# An antibody Fv against a phage tail lysozyme domain

The binder covers a helix and its neighbouring loops and helical turns, a surface that mixes arginines with aromatic and small side chains. The target is a phage tail lysozyme domain-containing protein from an Alphaproteobacteria bacterium. All structures and binding effects described here are computed, not measured.

Target sequence: MLPPYWHFEQHHIKAIVDTAYEESGFRPCVKSRDGSVGLWQWRGSRRVYLHWRANTPATTCVSAESQVRFMIDELLTRREASAFFAARDYHTARSIFVRGFEVRRADLIRRAGL

Starting antibody Fv: VH: EVKLHQSGAELVNPGASVKISCKAPGYDTISYLIEWVKQRPGHGLEWIGEIDIEDGNTNYNEKFKDKATFTADTSSNTAYMQLSSLTSDDSAVYYCAKLPEFYWGQGTTVTVSS VL: DIELTQSPSSMYASLGERVTITCKASQDVGRYLNWFQQKPGKSPKTLIYHTNYLADGVPSRFSGSGSGQDYSLIISSLEFEDMGIYYCLQDLDDTKTFGGGTKLELK

Predicted complex (target, then binder):
């Protein structure tokens, strides 16, 4: 659940959705060779925490709804959350989201021109 | 309190190798990671790396890439760390820990004779 | 690598005092900051995971807070058994990092 005063505008939603498209092709059950899973390709400890919070066994796909809830929780706990919601355009919102949320995705940062 | 079970203390010669085991309680159907941690006498905790016991994916601290090798036996819920080319700097207590719950093992003392 | 700087490195406190230990990260780690207690000769014990979730069996006098780069472990009223060394750990990405530790001694 979003805090009552946080509001997603169209450019925020597009930034989040386009990132999911680039990471997974909107496939919530995709698993990559490096063990990354889902819409926003969580790996390592973050993947383990996704399954744990969703109470979902390792071999079972976490529901898209649970993935969205987990992504929002991660986003809202970042220091840059206020900057993300204050962004007035897609490129700014996308840059903040990718840099703050998709840490260690150098190829994604490079491709997005961020 | 849930604890991981580690193999017993090792007294070894310089240049030798040692293999430490870490057995987790029956979580063979859920996603988890085994973390390996070094603590030299009088020093803090130092992260060595981790292994996903389900798919075998590993992440290593760069300092330990040529020192430690992780393996796992999924059927017994046991992870292993092999330390190679031992020197006196490798004398330490080695811990394993299980994510997501952060359960710790009792530690394995490795003493490299001088 | 993400560096964690704990402050103070050591401290004395009296029974019943409120104790605050800080952990500063070199970059934003979000929710992924954890706290452990270690007593001499023992393995670490998990106190707090993900900034502010209390681990099972940990007394409610322990709490965690913070966001971004600045995190705190708080003991609301110090007890004798709380002496030991406290470590923070970040687990945001594939590489994890411990802080240098804070030794807490009874005054």
């Amino acid at each position: 659940m979003l805090p009552p005063y946080w509001h997603f505008e169209q450019h925020h939603i597009k930034a989040i959705v386009d990132t999911a498209y680039e990471e997974s092709g909107f496939r919530p059950c995709v698993k990559s060779r490096d063990g990354s899973v889902g819409l926003w390709q969580w790996r390592g400890s973050r993947r383990v925490y996704l399954h744990w919070r969703a109470n979902t066994p390792a071999t079972t796909c976490v529901s898209a709804e649970s993935q969205v809830r987990f992504m929002i929780d991660e986003l809202l706990t970042r220091r840059e959350a206020s900057a993300f919601f204050a962004a007035r355009d897609y490129h700014t919102a996308r840059s903040i989201f990718v840099r703050g949320f998709e840490v260690r995705r150098a190829d994604l940062i490079r491709r997005a021109g961020l | 309190e849930v604890k991981l079970h580690q193999s017993g203390a090792e007294l070894v010669n310089p240049g030798a190798s040692v293999k430490i085991s870490c057995k987790a309680p029956g979580y063979d159907t859920i996603s988890y990671l085994i973390e390996w941690v070094k603590q030299r006498p009088g020093h803090g905790l130092e992260w060595i790396g981790e292994i996903d016991i389900e798919d075998g994916n590993t992440n290593y601290n760069e300092k330990f890439k040529d020192k430690a090798t992780f393996t796992a036996d999924t059927s017994s819920n046991t992870a292993y760390m092999q330390l190679s080319s031992l020197t006196s700097d490798d004398s330490a207590v080695y811990y394993c820990a299980k994510l997501p719950e952060f359960y710790w093992g009792q530690g394995t003392t490795v003493t490299v004779s001088s | 690598d993400i560096e964690l700087t704990q402050s103070p490195s050591s401290m004395y406190a009296s029974l019943g005092e409120r104790v605050t230990i800080t952990c500063k990260a070199s970059q934003d780690v979000g929710r992924y900051l954890n706290w452990f207690q270690q007593k001499p000769g023992k393995s670490p014990k998990t106190l707090i995971y993900h900034t502010n979730y209390l681990a099972d069996g940990v007394p409610s006098r322990f709490s965690g807070s913070g966001s971004g780069q600045d995190y705190s472990l708080i003991i609301s009223s110090l007890e004798f058994e709380d002496m030991g060394i406290y470590y923070c750990l970040q687990d945001l990405d594939d590489t994890k990092t411990f802080g240098g530790g804070t030794k807490l001694e009874l005054k």

Numbering runs sequentially along each chain, without an antibody numbering scheme. Each design is compared with the parent sequence, the best one up to that point.

## The CDR3 loops and CDR-H1

What follows from heavy-chain p.Leu99Gly with light-chain p.Thr95Val?

Prediction: Binding is expected to stay about the same, and the parent sequence stands. Heavy-chain Gly99 gives up leucine's packing on target Tyr49, and light-chain Val95 loses a faint contact with target Arg104. New packing by heavy-chain Ile30 and Glu101 may compensate.

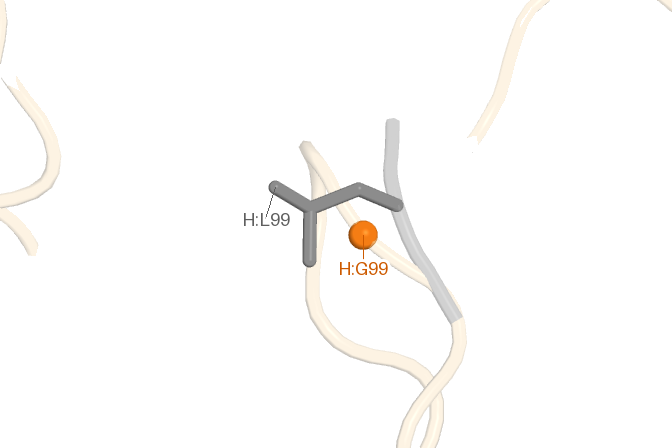
Heavy-chain p.Leu99Gly is overlaid with the old side chain gray and the new residue orange; target residues, blue elsewhere, are too distant to be drawn. Dashes in these pictures mark polar contacts in a single prediction; a bond that most other predictions lack is treated as absent in the text.

How do heavy-chain p.Ser31Arg and p.Pro100Ile affect binding?

Prediction: They are predicted to make little difference and are not kept. Heavy-chain Arg31 lacks serine's hydrogen bond to target Arg47. Heavy-chain Ile100 remains nonpolar and still covers target Val48 and Tyr49, while heavy-chain Ile30 picks up the contact with target Trp52.

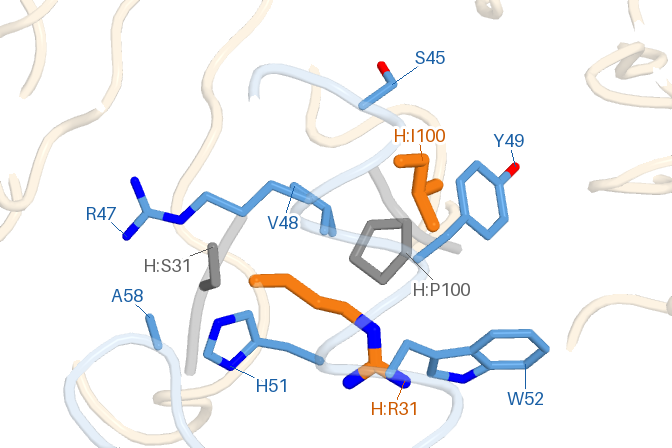
Heavy-chain p.Ser31Arg and p.Pro100Ile appear with target Arg47, Val48, Tyr49 and Trp52.

What about heavy-chain p.Thr29Val with light-chain p.Thr95Ser?

Prediction: Computed binding holds level, so the parent sequence stays. Heavy-chain Val29 adds packing on target Pro57 and keeps the hydrogen bond to target Ala58, which uses only backbone atoms. Light-chain Ser95 makes no lasting contact, and light-chain Asp94 loses its salt bridge to target Arg104.

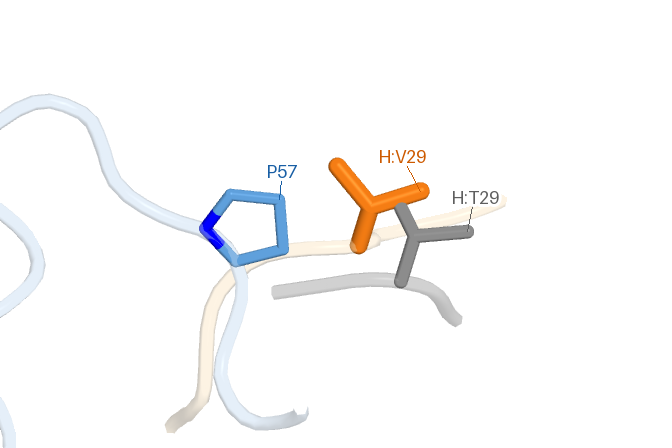
Heavy-chain p.Thr29Val is shown beside target Pro57.

What happens with light-chain p.Asp91Thr and p.Asp94Met?

Prediction: This design is predicted to bind far more weakly and is dropped. In CDR-L3 of the parent sequence, Asp91 hydrogen-bonds to target Ser45 and Tyr49, and light-chain Asp94 pairs with target Arg43 and Arg104. With both replaced by uncharged residues, these links vanish and the antibody docks differently. Either substitution, or both, could be responsible.

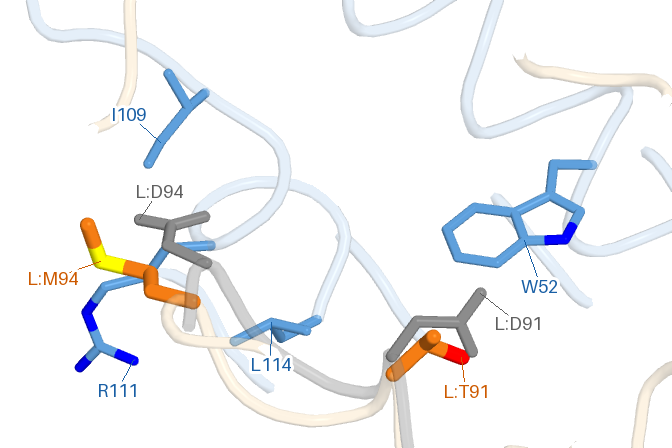
Light-chain p.Asp91Thr and p.Asp94Met are overlaid near target Trp52 and Arg111.

How does a design with heavy-chain p.Leu33Ser and p.Leu99Arg fare?

Prediction: The pair is predicted to impair binding and is discarded. Heavy-chain Leu33 rests on target Gly44, Ser45 and Val48, whereas the smaller serine holds no contact. Heavy-chain Arg99 trades packing on target Tyr49 for a hydrogen bond to target Ser45, perhaps a poor return for the nonpolar cover lost.

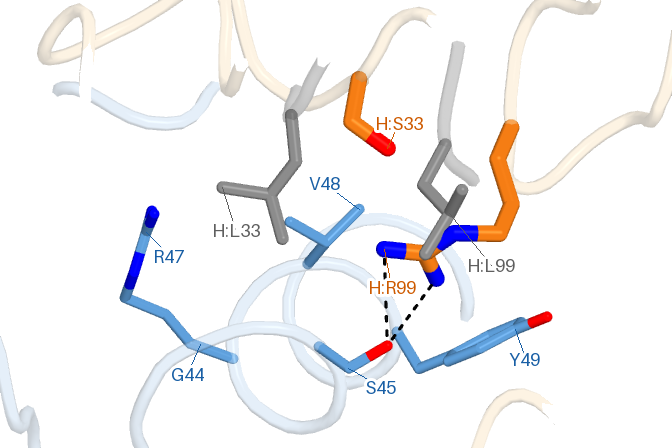
Heavy-chain p.Leu33Ser and p.Leu99Arg appear with target Gly44, Ser45, Val48 and Tyr49.

What do heavy-chain p.Ile30Thr and light-chain p.Lys96Leu do?

Prediction: No clear change in binding is expected, and neither is retained. Heavy-chain residue 30 only grazes the target loop around Pro57 in either form, and light-chain Leu96 forfeits just a marginal contact with target Ser45.

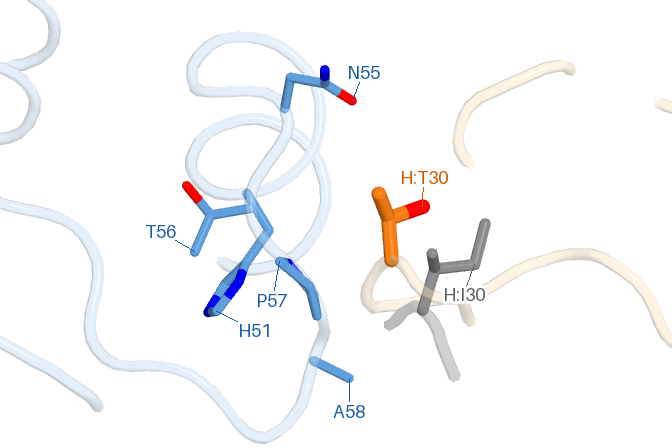
Heavy-chain p.Ile30Thr is drawn with target His51 and Asn55 through Ala58.

What is the effect of heavy-chain p.Leu33Pro with light-chain p.Asp91Gly?

Prediction: The antibody is predicted to bind more weakly, so the parent sequence remains. Heavy-chain Pro33 merely brushes target Arg47 and Val48, and light-chain Gly91 loses the hydrogen bonds to target Ser45 and Tyr49. Both plausibly loosen the hold on the same helix.

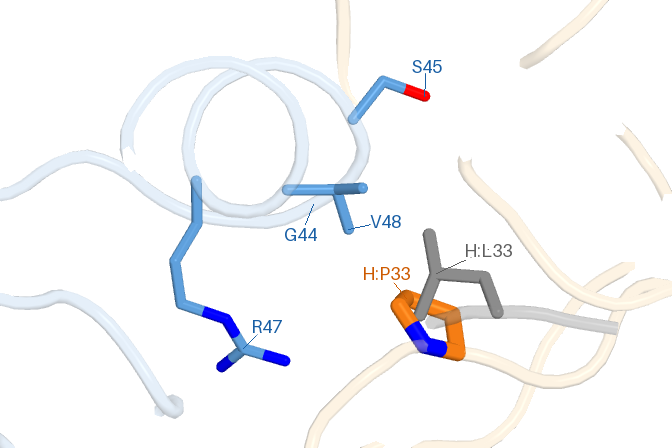
Heavy-chain p.Leu33Pro is shown with target Gly44, Ser45, Arg47 and Val48.

And heavy-chain p.Leu33Phe with light-chain p.Arg31Lys?

Prediction: These substitutions are predicted to impair binding and are set aside. Heavy-chain Phe33 still meets target Gly44 and Val48 but no longer Ser45, while light-chain Lys31 lacks arginine's salt bridge to target Asp73. Hydrophobicity and charge are preserved, so side-chain shape may matter.

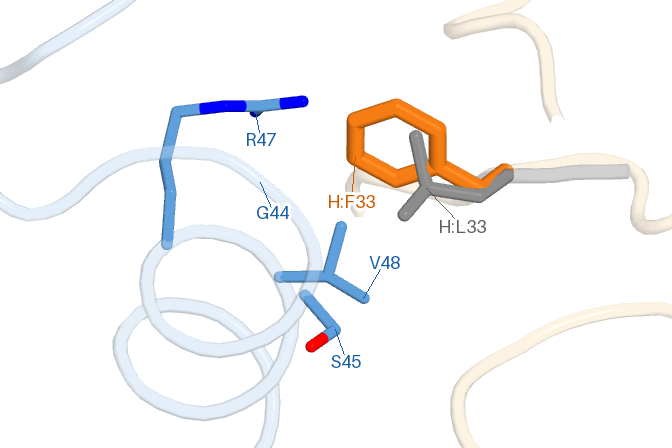
Heavy-chain p.Leu33Phe appears beside target Gly44, Ser45 and Val48.

Does heavy-chain p.Ile30Thr with light-chain p.Thr95Val alter binding?

Prediction: Modelled binding is much the same, and the parent sequence is unchanged. Both positions are peripheral here: heavy-chain Thr30 skims target Ala58, and light-chain Val95 sheds only a weak contact with target Arg104.

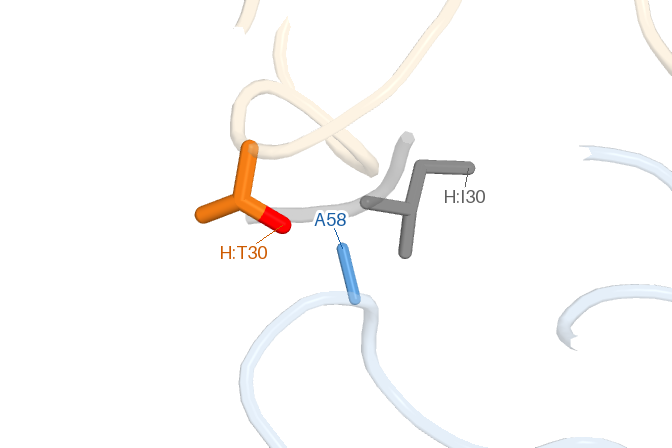
Heavy-chain p.Ile30Thr is overlaid next to target Ala58.

## CDR-H2, CDR-L1 and neighbouring loops

What results from heavy-chain p.Thr29Phe and p.Glu54Thr?

Prediction: The design is predicted to bind more tightly and becomes the parent sequence. Heavy-chain Thr54 lies against target Arg47 and Ala58, where glutamate hardly reached Ala58. Yet heavy-chain Phe29 has no stable contact, and both its backbone bond to target Ala58 and the salt bridge from heavy-chain Asp55 to target Lys31 disappear. The contacts do not fully explain the gain.

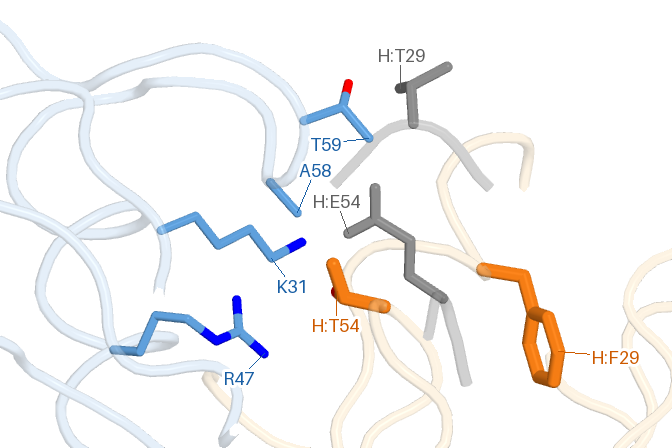
Heavy-chain p.Thr29Phe and p.Glu54Thr appear with target Lys31, Arg47, Ala58 and Thr59.

How do heavy-chain p.Pro100Asp and light-chain p.Arg31Trp compare with this parent sequence?

Prediction: Together they are predicted to impair binding, and neither is carried forward. Light-chain Trp31 spreads over target Arg53, Phe70, Asp73 and Thr77 but cannot form arginine's salt bridge. Heavy-chain Asp100 keeps target Val48 while losing Tyr49 and Trp52. Placing a charge against this largely nonpolar patch may be costly.

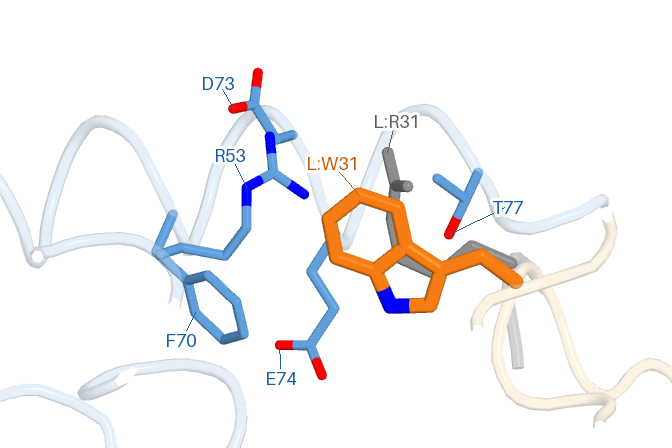
Light-chain p.Arg31Trp is drawn with target Arg53, Phe70, Asp73 and Thr77.

What comes of light-chain p.Gly30Trp and p.Leu92Phe?

Prediction: They are predicted to improve binding, and both enter the parent sequence. Where glycine scarcely made contact, light-chain Trp30 lies against target Arg46, Glu74, Arg78 and Gly100, with a backbone hydrogen bond to target Thr77. Light-chain Phe92 also settles on target Arg46. Aromatic rings suit arginine's flat, charged end, which may explain the joint gain.

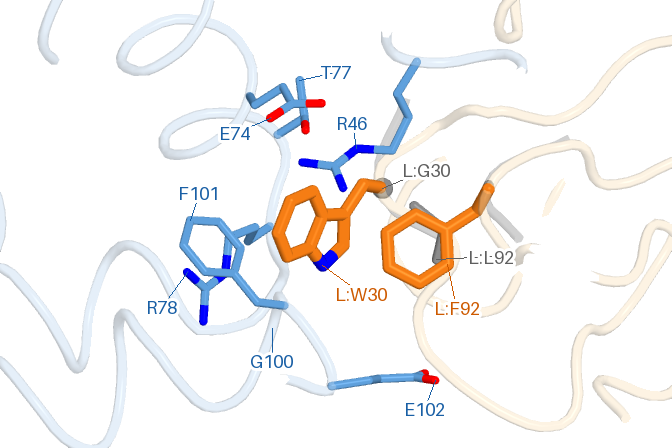
Light-chain p.Gly30Trp and p.Leu92Phe appear with target Arg46, Glu74, Arg78 and Gly100.

How does binding respond to heavy-chain p.Asn57Arg and p.Leu99Asn?

Prediction: This version is predicted to bind more weakly and is not kept. Heavy-chain Arg57 retains a hydrogen bond to the backbone of target Arg33 and adds contacts with target Asp34 and Gly35. Heavy-chain Asn99 swaps packing on target Ser45 for a hydrogen bond. Added positive charge near a basic loop, or the cost of burying a polar group, might outweigh the new bonds.

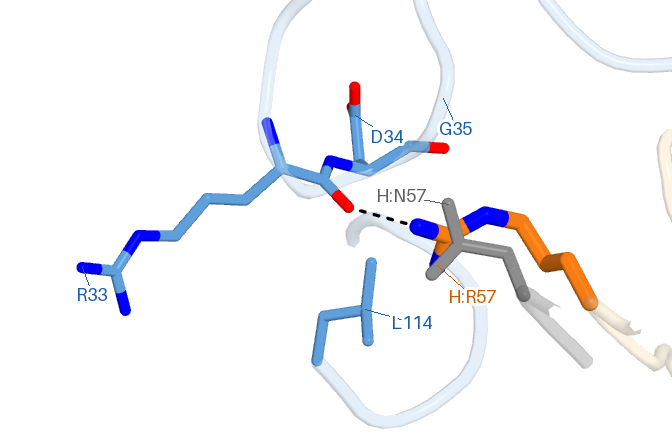
Heavy-chain p.Asn57Arg is shown by target Arg33, Asp34 and Gly35.

What about light-chain p.Arg31Lys with light-chain p.Asn34Phe?

Prediction: Binding is predicted to weaken, leaving the parent sequence in place. Light-chain Lys31 touches target Thr77 as arginine does. Light-chain Phe34 presses on target Tyr49 but cannot reproduce asparagine's hydrogen bond, and light-chain Trp30 loses contact with target Arg46. Either loss could contribute.

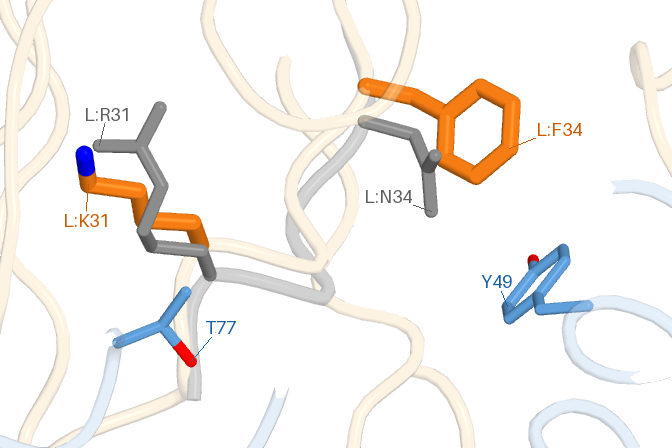
Light-chain p.Arg31Lys and p.Asn34Phe appear with target Tyr49 and Thr77.

## The heavy-chain rim and light-chain loops

What happens when heavy-chain p.Ile30Thr accompanies light-chain p.Leu33Phe?

Prediction: The antibody is predicted to bind more tightly, and both substitutions are carried forward. Isoleucine only grazed target Thr59, whereas heavy-chain Thr30 nestles against target His51, Trp52 and Asn55. Heavy-chain Phe29 also gains the backbone bond to target Ala58. Light-chain Phe33 has no persistent target contact. Since the same threonine appears in two earlier neutral designs, the gain may depend on the changed parent sequence or on an indirect effect of light-chain Phe33.

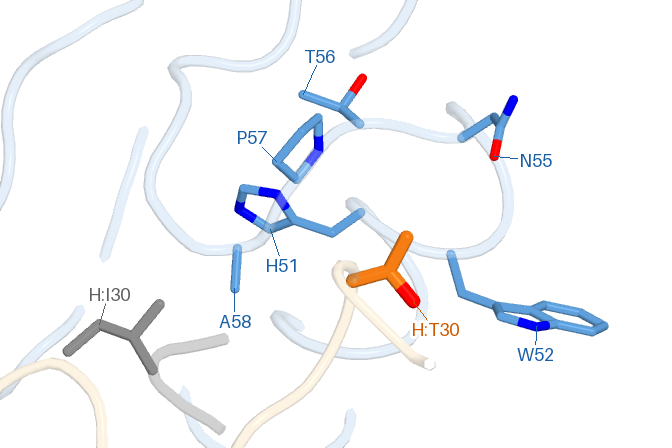
Heavy-chain p.Ile30Thr is overlaid near target His51, Trp52 and Asn55.

What do heavy-chain p.Thr54His and light-chain p.Phe92Asp bring?

Prediction: They are predicted to impair binding greatly and are rejected. Heavy-chain His54 adds a hydrogen bond to target Lys31, but light-chain Asp92 loses the ring's packing on target Arg46 and forms no salt bridge in its place. The antibody shifts, and heavy-chain Phe29 and Thr30 lose contacts. An opposite charge alone seems insufficient to engage that arginine.

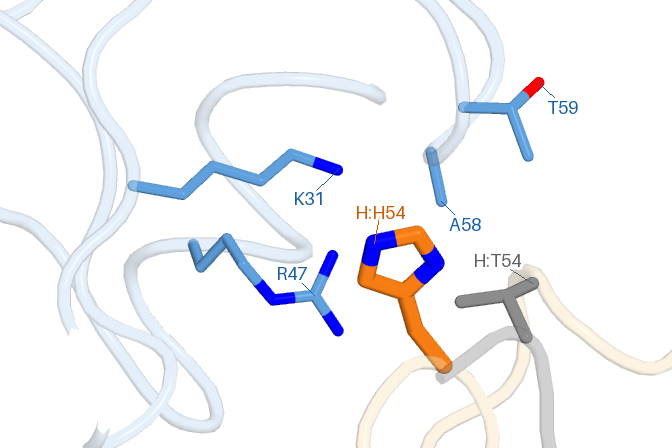
Heavy-chain p.Thr54His is drawn with target Lys31, Arg47, Ala58 and Thr59.

## The whole interface

The best design carries heavy-chain p.Thr29Phe, p.Ile30Thr and p.Glu54Thr with light-chain p.Gly30Trp, p.Leu33Phe and p.Leu92Phe. It is predicted to bind far more tightly than the starting antibody, through a confidently modelled interface.

Final sequence: VH: EVKLHQSGAELVNPGASVKISCKAPGYDFTSYLIEWVKQRPGHGLEWIGEIDITDGNTNYNEKFKDKATFTADTSSNTAYMQLSSLTSDDSAVYYCAKLPEFYWGQGTTVTVSS VL: DIELTQSPSSMYASLGERVTITCKASQDVWRYFNWFQQKPGKSPKTLIYHTNYLADGVPSRFSGSGSGQDYSLIISSLEFEDMGIYYCLQDFDDTKTFGGGTKLELK

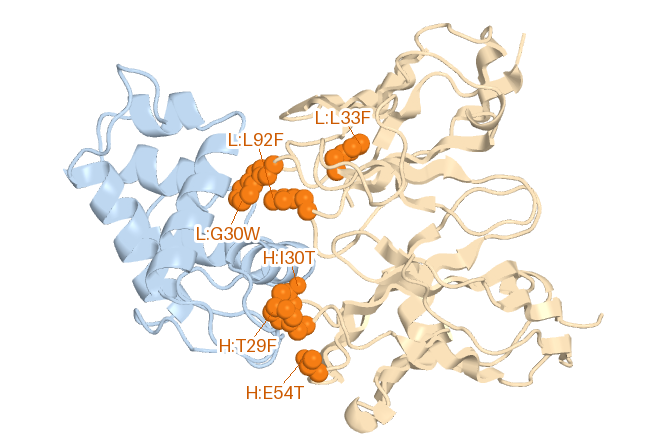
The final complex shows the target in pale blue and the binder in pale orange, with substituted side chains as orange spheres.

The predictions favor nonpolar cover for target Val48, Tyr49 and Trp52, supplied by heavy-chain Leu33 and Pro100, and aromatic rings at light-chain 30, 32 and 92 around target Arg46. At the rim, they favor heavy-chain Phe29 with compact threonines at heavy-chain 30 and 54, along the target stretch from His51 to Thr59. The preferred design also keeps its polar anchors: light-chain Asp91 bonds to target Ser45, light-chain Asp94 pairs with target Arg43, and heavy-chain Asp52 and Asp55 together engage target Arg47 and Lys31.

The computed results argue against removing light-chain Asp91 and Asp94 together, replacing heavy-chain Leu33 or light-chain Arg31, putting arginine or asparagine at heavy-chain 99, or placing aspartate at heavy-chain 100 or light-chain 92. Because every design pairs two substitutions, each single-position preference remains an inference.